Fitting an antibody Fv to an archaeal DUF2769 protein

How does an antibody grip a surface made mostly of loops, where backbone groups that need hydrogen bonds lie among aromatic rings, prolines and charged side chains? That is the problem posed by this site on the DUF2769 domain-containing protein of a Candidatus Bathyarchaeota archaeon. All structures and binding outcomes here are computed, and none is measured.

Target sequence: MGNKVPDSEENANRCLCPTCPTYKKSQLSGTLFCGRGKAQQKPIQTGCLCPNCPVWKQYSLDSMYYCAMGKSEEL

Starting Fv: VH: QVQLQESGPGLVAPSQSLSITCTVSGFSSTIYSDNWVRQPPGKGLEWLGMIAELDTTRYNSALKSRLSISKDNSKSQVFLKMNSLHTDDTARYYCARMYYNYMEYWGQGTTLTVSS VL: DIVLTQSPASLSASVGETVTITCRASGNIYNLLAWYQQKQGKSPQLLVYYTSNLADGVPSRFSGSGSGTQYSLKINSLQPDDFGSYYCQHTARPPWTFGGGTKLEIK

A model of the two together, with the target as the first chain:
């Protein structure tokens, strides 16, 4: 199971997902999927920015596409 | 056009340390990470590690105690250091730039020989 | 770590034949699978990304497919320029491991 990402405004504000190509192409809503769970919309996976994300670094995450796969702690 | 070029010492004795430099030319507006990959003579590709924009690093699990990746953005350079060299570390070493999830740009590689 | 097992390790085929190379993952990689081509003495080049998307300039006789843990690369109507080595790589989670490779030789 992956590390937990706290559901906080600080983490949400640092999240890169709104700028990633999957988010834009899939017209996703929300942020911080690694801490909050899957996006409501089904992602069309066309690129992921996780390795460059400050939240991914801080919590030593080891997965990608949390918008499709859900919370880090449940993987 | 992004271009990558590796440079290194060529020949190093066992137990010593390796330092290889990847020099990147050209500019990109897309967020990226830079990766090191090696290939022993006649064998397959082995991923060594990466460095991303925030100096986030990840390493090959079997080699991580001997590896260090760093960068100098002012010189557009990425560095691979490897300690405690063995003859098994003889290989061609590549740097490659990953946009999103795939290594789109590769250097030509530089050969390291570890021999007495 | 996710291990990728490629098969076959080597393959001989004639120009005009159709060949298939497989890549099996030790865990689900969610279609985050790329294929690279490496010709003798050259650097690897991206061929297919996200399982089935062709990189720029790659002929349509190449196709990738798969899901979950089972993936393949198919080359229709083999050309002389297609001989070389092929590697799969996943990017589901670090480390970004490669498969062991498949050497495609002219018969």
């Amino acid at each position: 199971m992956g590390n937990k990402v706290p559901d906080s405004e600080e983490n949400a504000n640092r999240c890169l997902c709104p700028t990633c190509p999957t988010y834009k192409k899939s017209q996703l809503s929300g942020t911080l999927f690694c801490g909050r769970g899957k996006a409501q919309q089904k992602p069309i996976q066309t690129g992921c920015l996780c390795p460059n994300c400050p939240v991914w670094k801080q919590y030593s995450l080891d997965s990608m596409y949390y918008c499709a796969m859900g919370k880090s702690e449940e993987l | 056009q992004v271009q990558l070029q590796e440079s290194g010492p060529g020949l190093v004795a066992p137990s010593q340390s390796l330092s290889i430099t990847c020099t990147v030319s050209g500019f990109s507006s897309t967020i990226y990470s830079d990766n090191w990959v090696r290939q022993p003579p006649g064998k397959g590709l082995e991923w060594l590690g990466m460095i991303a924009e925030l100096d986030t690093t990840r390493y090959n699990s079997a080699l991580k105690s001997r590896l260090s990746i760093s960068k100098d953005n002012s010189k557009s350079q990425v560095f691979l250091k490897m300690n405690s060299l063995h003859t098994d570390d003889t290989a061609r070493y590549y740097c490659a730039r990953m946009y999103y999830n795939y290594m789109e740009y590769w250097g030509q590689g530089t050969t390291l020989t570890v021999s007495s | 770590d996710i291990v990728l097992t490629q098969s076959p390790a080597s393959l001989s085929a004639s120009v005009g034949e159709t060949v298939t190379i497989t890549c099996r993952a030790s865990g689900n990689i969610y279609n985050l699978l790329a294929w690279y081509q490496q010709k003798q003495g050259k650097s690897p080049q991206l061929l297919v990304y996200y399982t089935s998307n062709l990189a720029d300039g790659v002929p349509s006789r190449f196709s990738g497919s798969g899901s979950g843990t089972q993936y393949s690369l198919k080359i229709n109507s083999l050309q002389p320029d297609d001989f070389g080595s092929y590697y799969c790589q996943h990017t589901a989670r670090p480390p970004w491991t490669f498969g062991g490779g498949t050497k495609l030789e002219i018969k």

Binder residues are marked VH or VL, and numbering runs sequentially along each chain. The starting Fv is the first working design, the standard for comparison until something improves on it.

Design 1. VH Met50 rests against target Pro51 and Trp56, and VL Leu32 against target Tyr65. What follows from VH p.Met50Ile with VL p.Leu32Met?

Prediction: The pair is computed to be about neutral and is not kept. VH Ile50 has no steady contact, while VL Met32 reaches target Met64 as well as Tyr65. Among other shifts, VH Arg58 gains a salt bridge to target Asp62. Gains and losses may cancel.

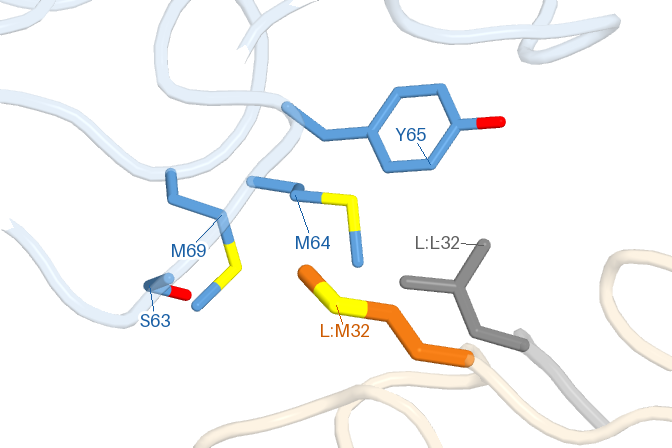
VL p.Leu32Met near target Met64 and Tyr65, with the old side chain gray, the new one orange and target residues blue. These views use one predicted model apiece and draw its polar contacts as dashes; some don't hold up in repeat predictions, and the text doesn't count them.

Design 2. VH Arg58 in CDR-H2 lies against target Trp56 and hydrogen bonds to the Leu61 backbone, while VL Pro94 touches target Trp56 and Asp62. How do VH p.Arg58Tyr and VL p.Pro94Trp fare?

Prediction: They are computed to be strongly unfavorable, with no reliable binding pose. Losing arginine's hydrogen bond or crowding two rings near target Trp56 could be responsible.

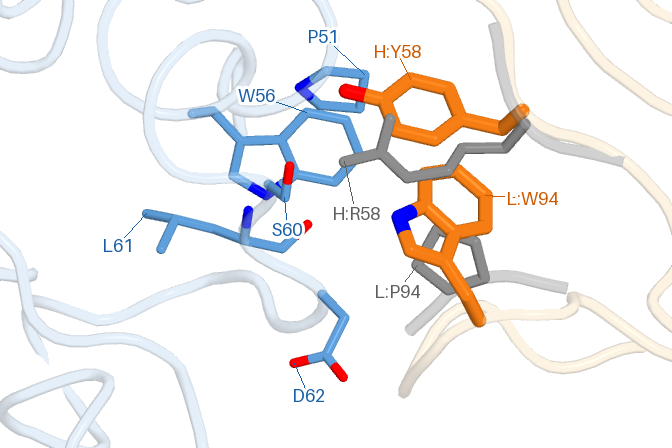
VL p.Pro94Trp and VH p.Arg58Tyr, overlaid on the working design's pose, near target Trp56, Leu61 and Asp62.

Design 3. VH Ile31 touches target Asn52. What if VH p.Ile31Thr accompanies VH p.Arg58Leu, at the contact with target Trp56 and Leu61?

Prediction: This combination is computed to be highly unfavorable, and the Fv cannot be placed with confidence. A leucine side chain cannot donate a hydrogen bond, which may matter, although the threonine could also contribute.

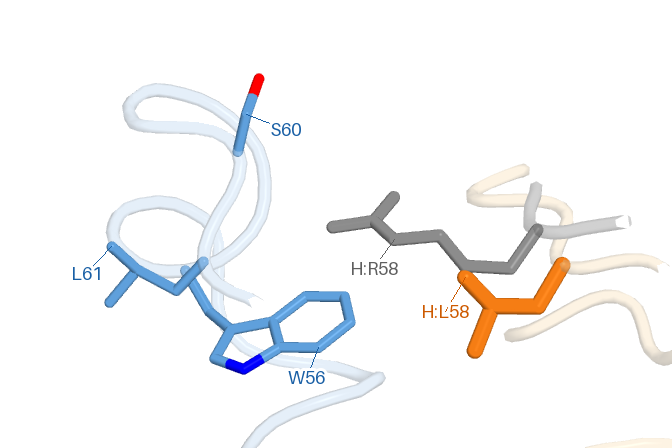
VH p.Arg58Leu beside target Trp56, Ser60 and Leu61.

Design 4. VH Tyr32 in CDR-H1 only grazes target Asn52. What does VH p.Tyr32Asn do?

Prediction: The replacement is computed to be essentially neutral, so tyrosine stays. Asparagine makes the same glancing contact, suggesting that the ring contributes little.

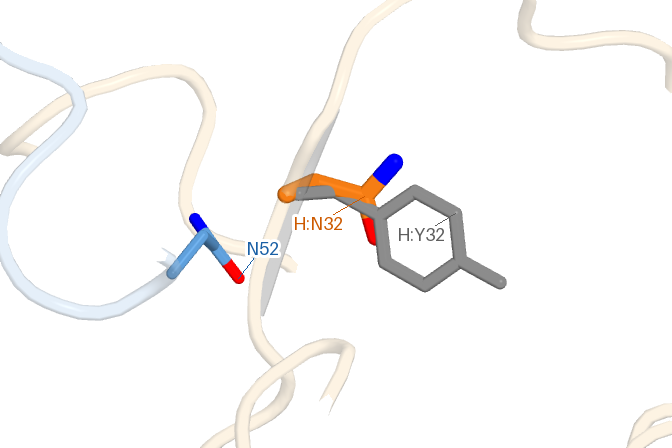
VH p.Tyr32Asn beside target Asn52.

Design 5. VH Thr56 sits against target Trp56 and Lys57, and VL Leu32 against target Tyr65. What is the effect of VH p.Thr56Arg plus VL p.Leu32Val?

Prediction: The effect is computed to be very unfavorable, leaving no trustworthy pose. A long cation beside target Lys57 may be crowded or repelled, and valine may fall short of Tyr65.

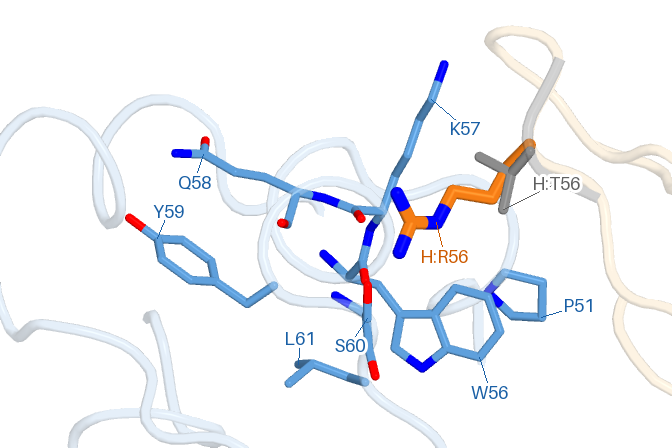
VH p.Thr56Arg, overlaid on the working design's pose, near target Trp56 and Lys57.

Design 6. VH Asn101 in CDR-H3 hydrogen bonds to target Tyr65 and the Cys48 backbone. How does VH p.Asn101Trp compare?

Prediction: Tryptophan alone is computed to be strongly unfavorable. No dependable pose emerges, probably because the large ring cannot fit where a small amide makes polar contacts.

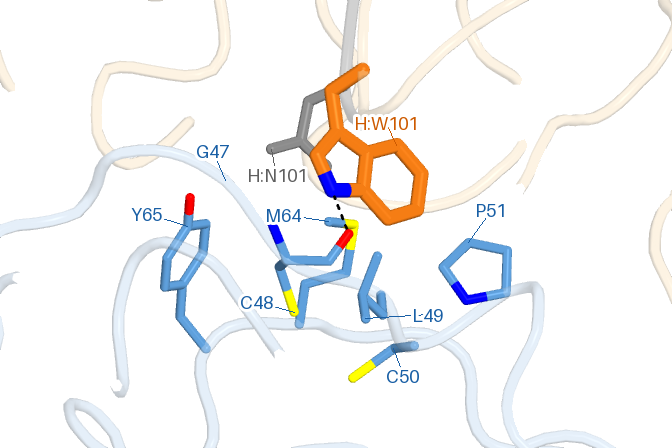
VH p.Asn101Trp among target Cys48, Pro51, Met64 and Tyr65.

Design 7. VL Ala92 brushes target Asp62, Ser63 and Met64. What happens when VL p.Ala92Gly joins VH p.Asn101Lys, at the link to target Cys48 and Tyr65?

Prediction: Together they are computed to be highly unfavorable, and the pose is uncertain. Lysine is plausibly too long to reproduce asparagine's bonds, while glycine may loosen CDR-L3.

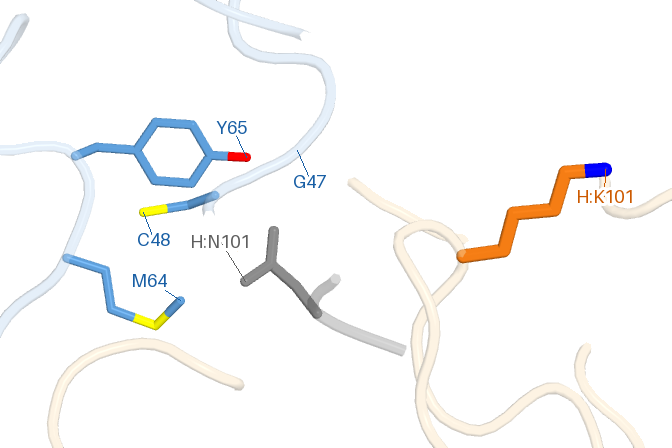
VH p.Asn101Lys, overlaid on the working design's pose, near target Cys48 and Tyr65.

Design 8. VH Tyr100 lies against target Pro21, Gly47 and Leu49, beside the asparagine that bonds to target Cys48 and Tyr65. What comes of VH p.Tyr100Trp with VH p.Asn101His?

Prediction: The double replacement is computed to be very unfavorable, without a credible pose. Enlarging both neighbors may overfill the site, but their effects cannot be separated.

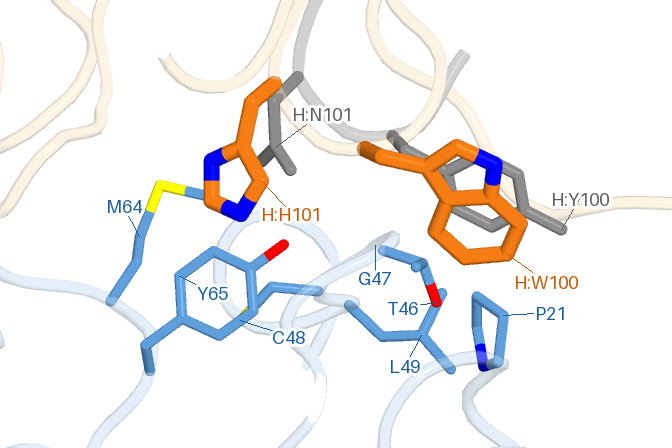
VH p.Tyr100Trp and VH p.Asn101His near target Pro21, Cys48, Leu49 and Tyr65.

Design 9. What does VH p.Arg58Asn do by itself, where arginine meets target Trp56 and the Leu61 backbone?

Prediction: It is computed to be strongly unfavorable, and no pose is well supported. This isolates the position. Polarity alone seems insufficient, and arginine's reach and hydrogen-bonding tip could also explain the results with tyrosine and leucine.

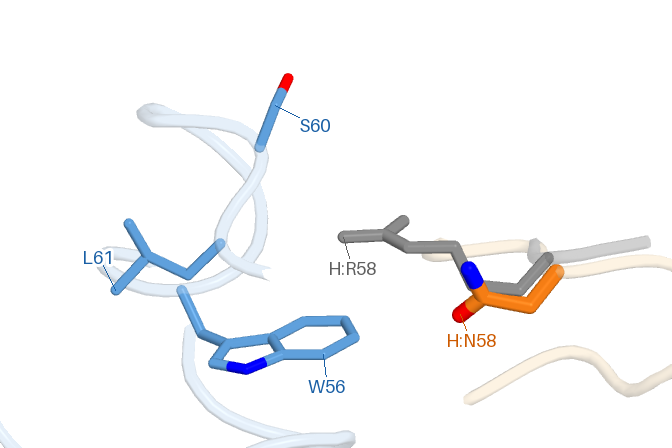
VH p.Arg58Asn beside target Trp56, Ser60 and Leu61.

Design 10. VH p.Asn101Met puts a flexible, nonpolar side chain where the amide bonds to target Cys48 and Tyr65. What results?

Prediction: Methionine is computed to be unfavorable, though less so than tryptophan. It settles against target Pro51 and Met64 but makes neither hydrogen bond, and the packing apparently does not repay that loss.

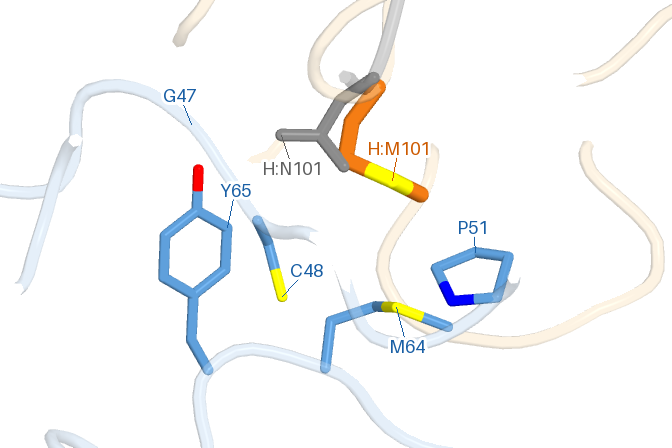
VH p.Asn101Met among target Cys48, Pro51, Met64 and Tyr65.

Design 11. VH Tyr32 skims target Asn52, and VH Thr56 contacts target Trp56 and Lys57. How do VH p.Tyr32Phe and VH p.Thr56Lys fare?

Prediction: The pair is computed to be highly unfavorable, with the pose unresolved. Since VH position 32 tolerates asparagine, suspicion falls on another long cation beside target Lys57, though no design tests it alone.

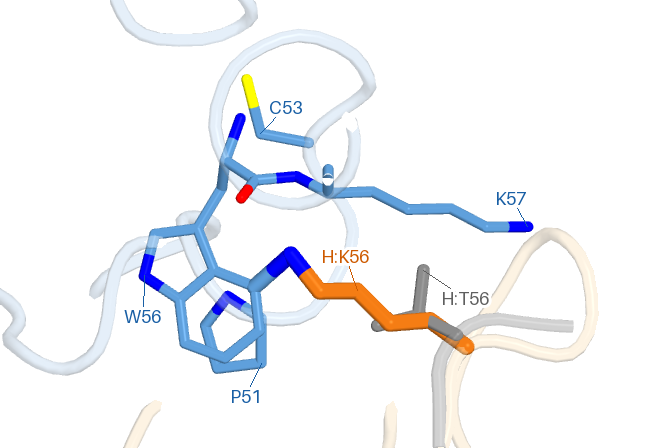
VH p.Thr56Lys near target Trp56 and Lys57.

Design 12. VH Leu54 touches target Pro54 and bonds through its own backbone to target Lys57, while VL Tyr30 rests on target Met69. What follows from VH p.Leu54Ile with VL p.Tyr30His?

Prediction: These replacements are computed to be strongly favorable, and both enter the working design. VH Ile54 keeps the backbone bond and fits against target Asn52, Cys53, Pro54 and Lys57, while VL His30 still meets Met69. The VH Tyr32 backbone gains a bond to target Asn52, and VL Tyr50 reaches target Thr46, but VH Met50 and Glu53 lose packing. Isoleucine's branching near the backbone may suit this surface, although histidine could share the credit.

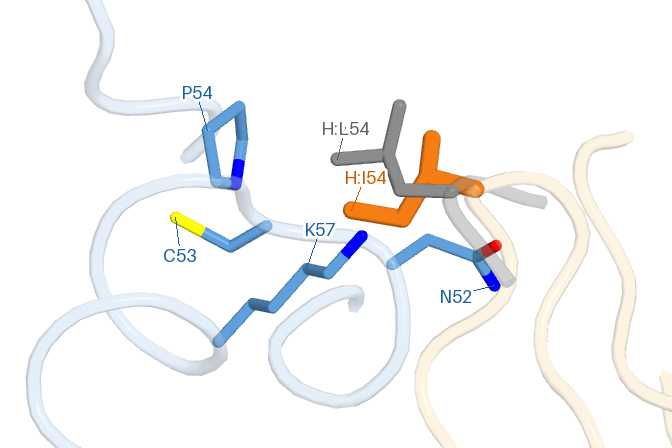
VH p.Leu54Ile with target Asn52, Cys53, Pro54 and Lys57.

Design 13. In the new working design, VL Arg93 lies against target Asp62. What does VL p.Arg93His do?

Prediction: It is computed to be unfavorable, so arginine stays. Histidine still touches Asp62, but VL Trp96 loses contact with target Pro51. That loss, or reduced positive charge near the aspartate, may account for the result.

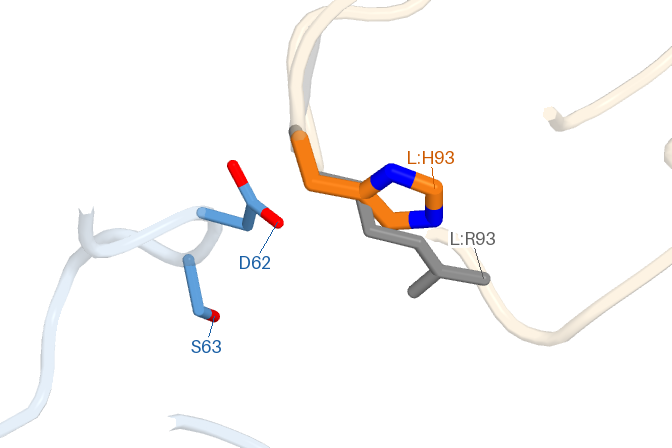
VL p.Arg93His beside target Asp62 and Ser63.

Design 14. VH Asn101 now touches target Met64 besides bonding to Tyr65 and the Cys48 backbone. How does VH p.Asn101Asp compare?

Prediction: Aspartate is computed to be favorable and is carried forward. It gives up the Cys48 bond, keeps the Met64 contact, and both touches and hydrogen bonds to Tyr65. A carboxylate of nearly the same size may accept the tyrosine's hydrogen bond better, consistent with the poorer showing of every larger residue tried.

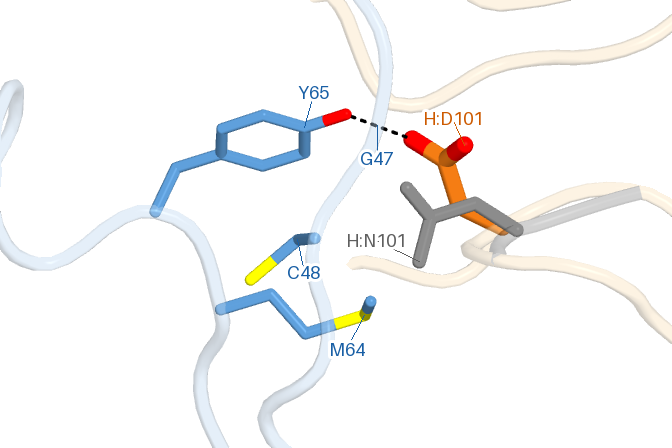
VH p.Asn101Asp near target Cys48, Met64 and Tyr65.

Design 15. VL Pro94 in CDR-L3 now leans on target Asp62 alone. What is the effect of VL p.Pro94Val?

Prediction: The replacement is computed to be favorable and joins the working design. Valine contacts target Trp56 and Asp62 and forms a backbone-to-backbone hydrogen bond with Asp62. VL Ala92 pairs likewise with target Met64, while VH Arg58 adds contact with target Ser60 and a bond to the Trp56 backbone. Proline lacks a backbone NH, so supplying one probably helps the loops pair. Tryptophan supplies one too, but its bulk or the accompanying arginine loss may mask any benefit in design 2.

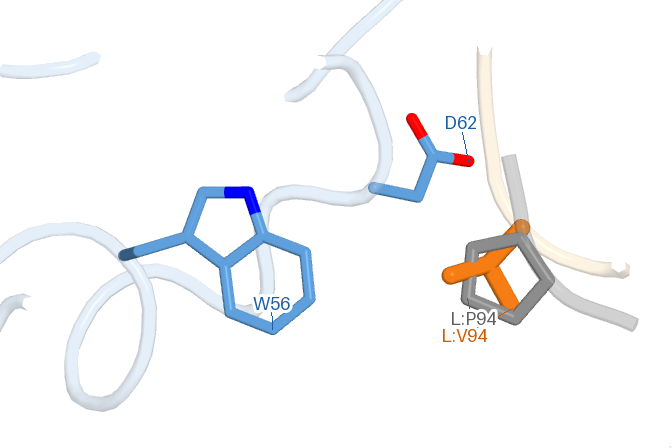
VL p.Pro94Val beside target Trp56 and Asp62.

The best design overall combines VH p.Leu54Ile and p.Asn101Asp with VL p.Tyr30His and p.Pro94Val. It is computed to be far more favorable than the start, with a confidently modelled interface.

Final Fv: VH: QVQLQESGPGLVAPSQSLSITCTVSGFSSTIYSDNWVRQPPGKGLEWLGMIAEIDTTRYNSALKSRLSISKDNSKSQVFLKMNSLHTDDTARYYCARMYYDYMEYWGQGTTLTVSS VL: DIVLTQSPASLSASVGETVTITCRASGNIHNLLAWYQQKQGKSPQLLVYYTSNLADGVPSRFSGSGSGTQYSLKINSLQPDDFGSYYCQHTARVPWTFGGGTKLEIK

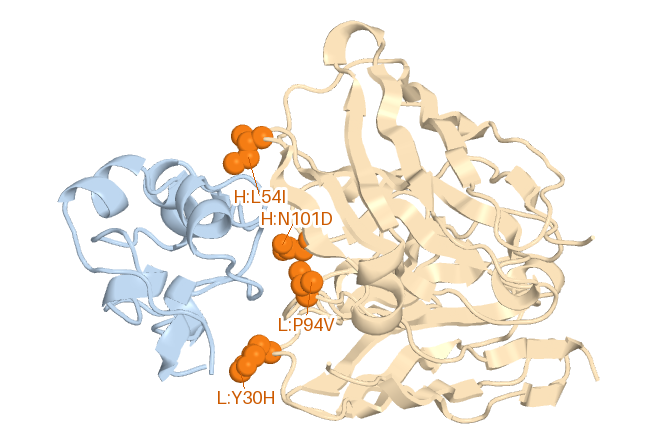
The whole final complex, with the target pale blue, the binder pale orange and side chains that differ from the start as orange spheres.

The predictions favor a binder that hydrogen bonds to this target's backbone and fits compact side chains around it. The clearest preferences are arginine at VH 58, spanning target Trp56 and Leu61, and a short hydrogen-bond acceptor at VH 101, preferably aspartate, facing target Tyr65. Along target Asp62 to Met64, they favor valine over proline at VL 94 and arginine over histidine at VL 93. Isoleucine at VH 54 and histidine at VL 30 are favored as a pair. VH Tyr100 and VL Trp96 supply aromatic packing against target prolines, though neither is tested alone.

The predictions argue against larger residues at VH 101, against giving up VH Arg58 and, less certainly, against long cations in place of VH Thr56 beside target Lys57.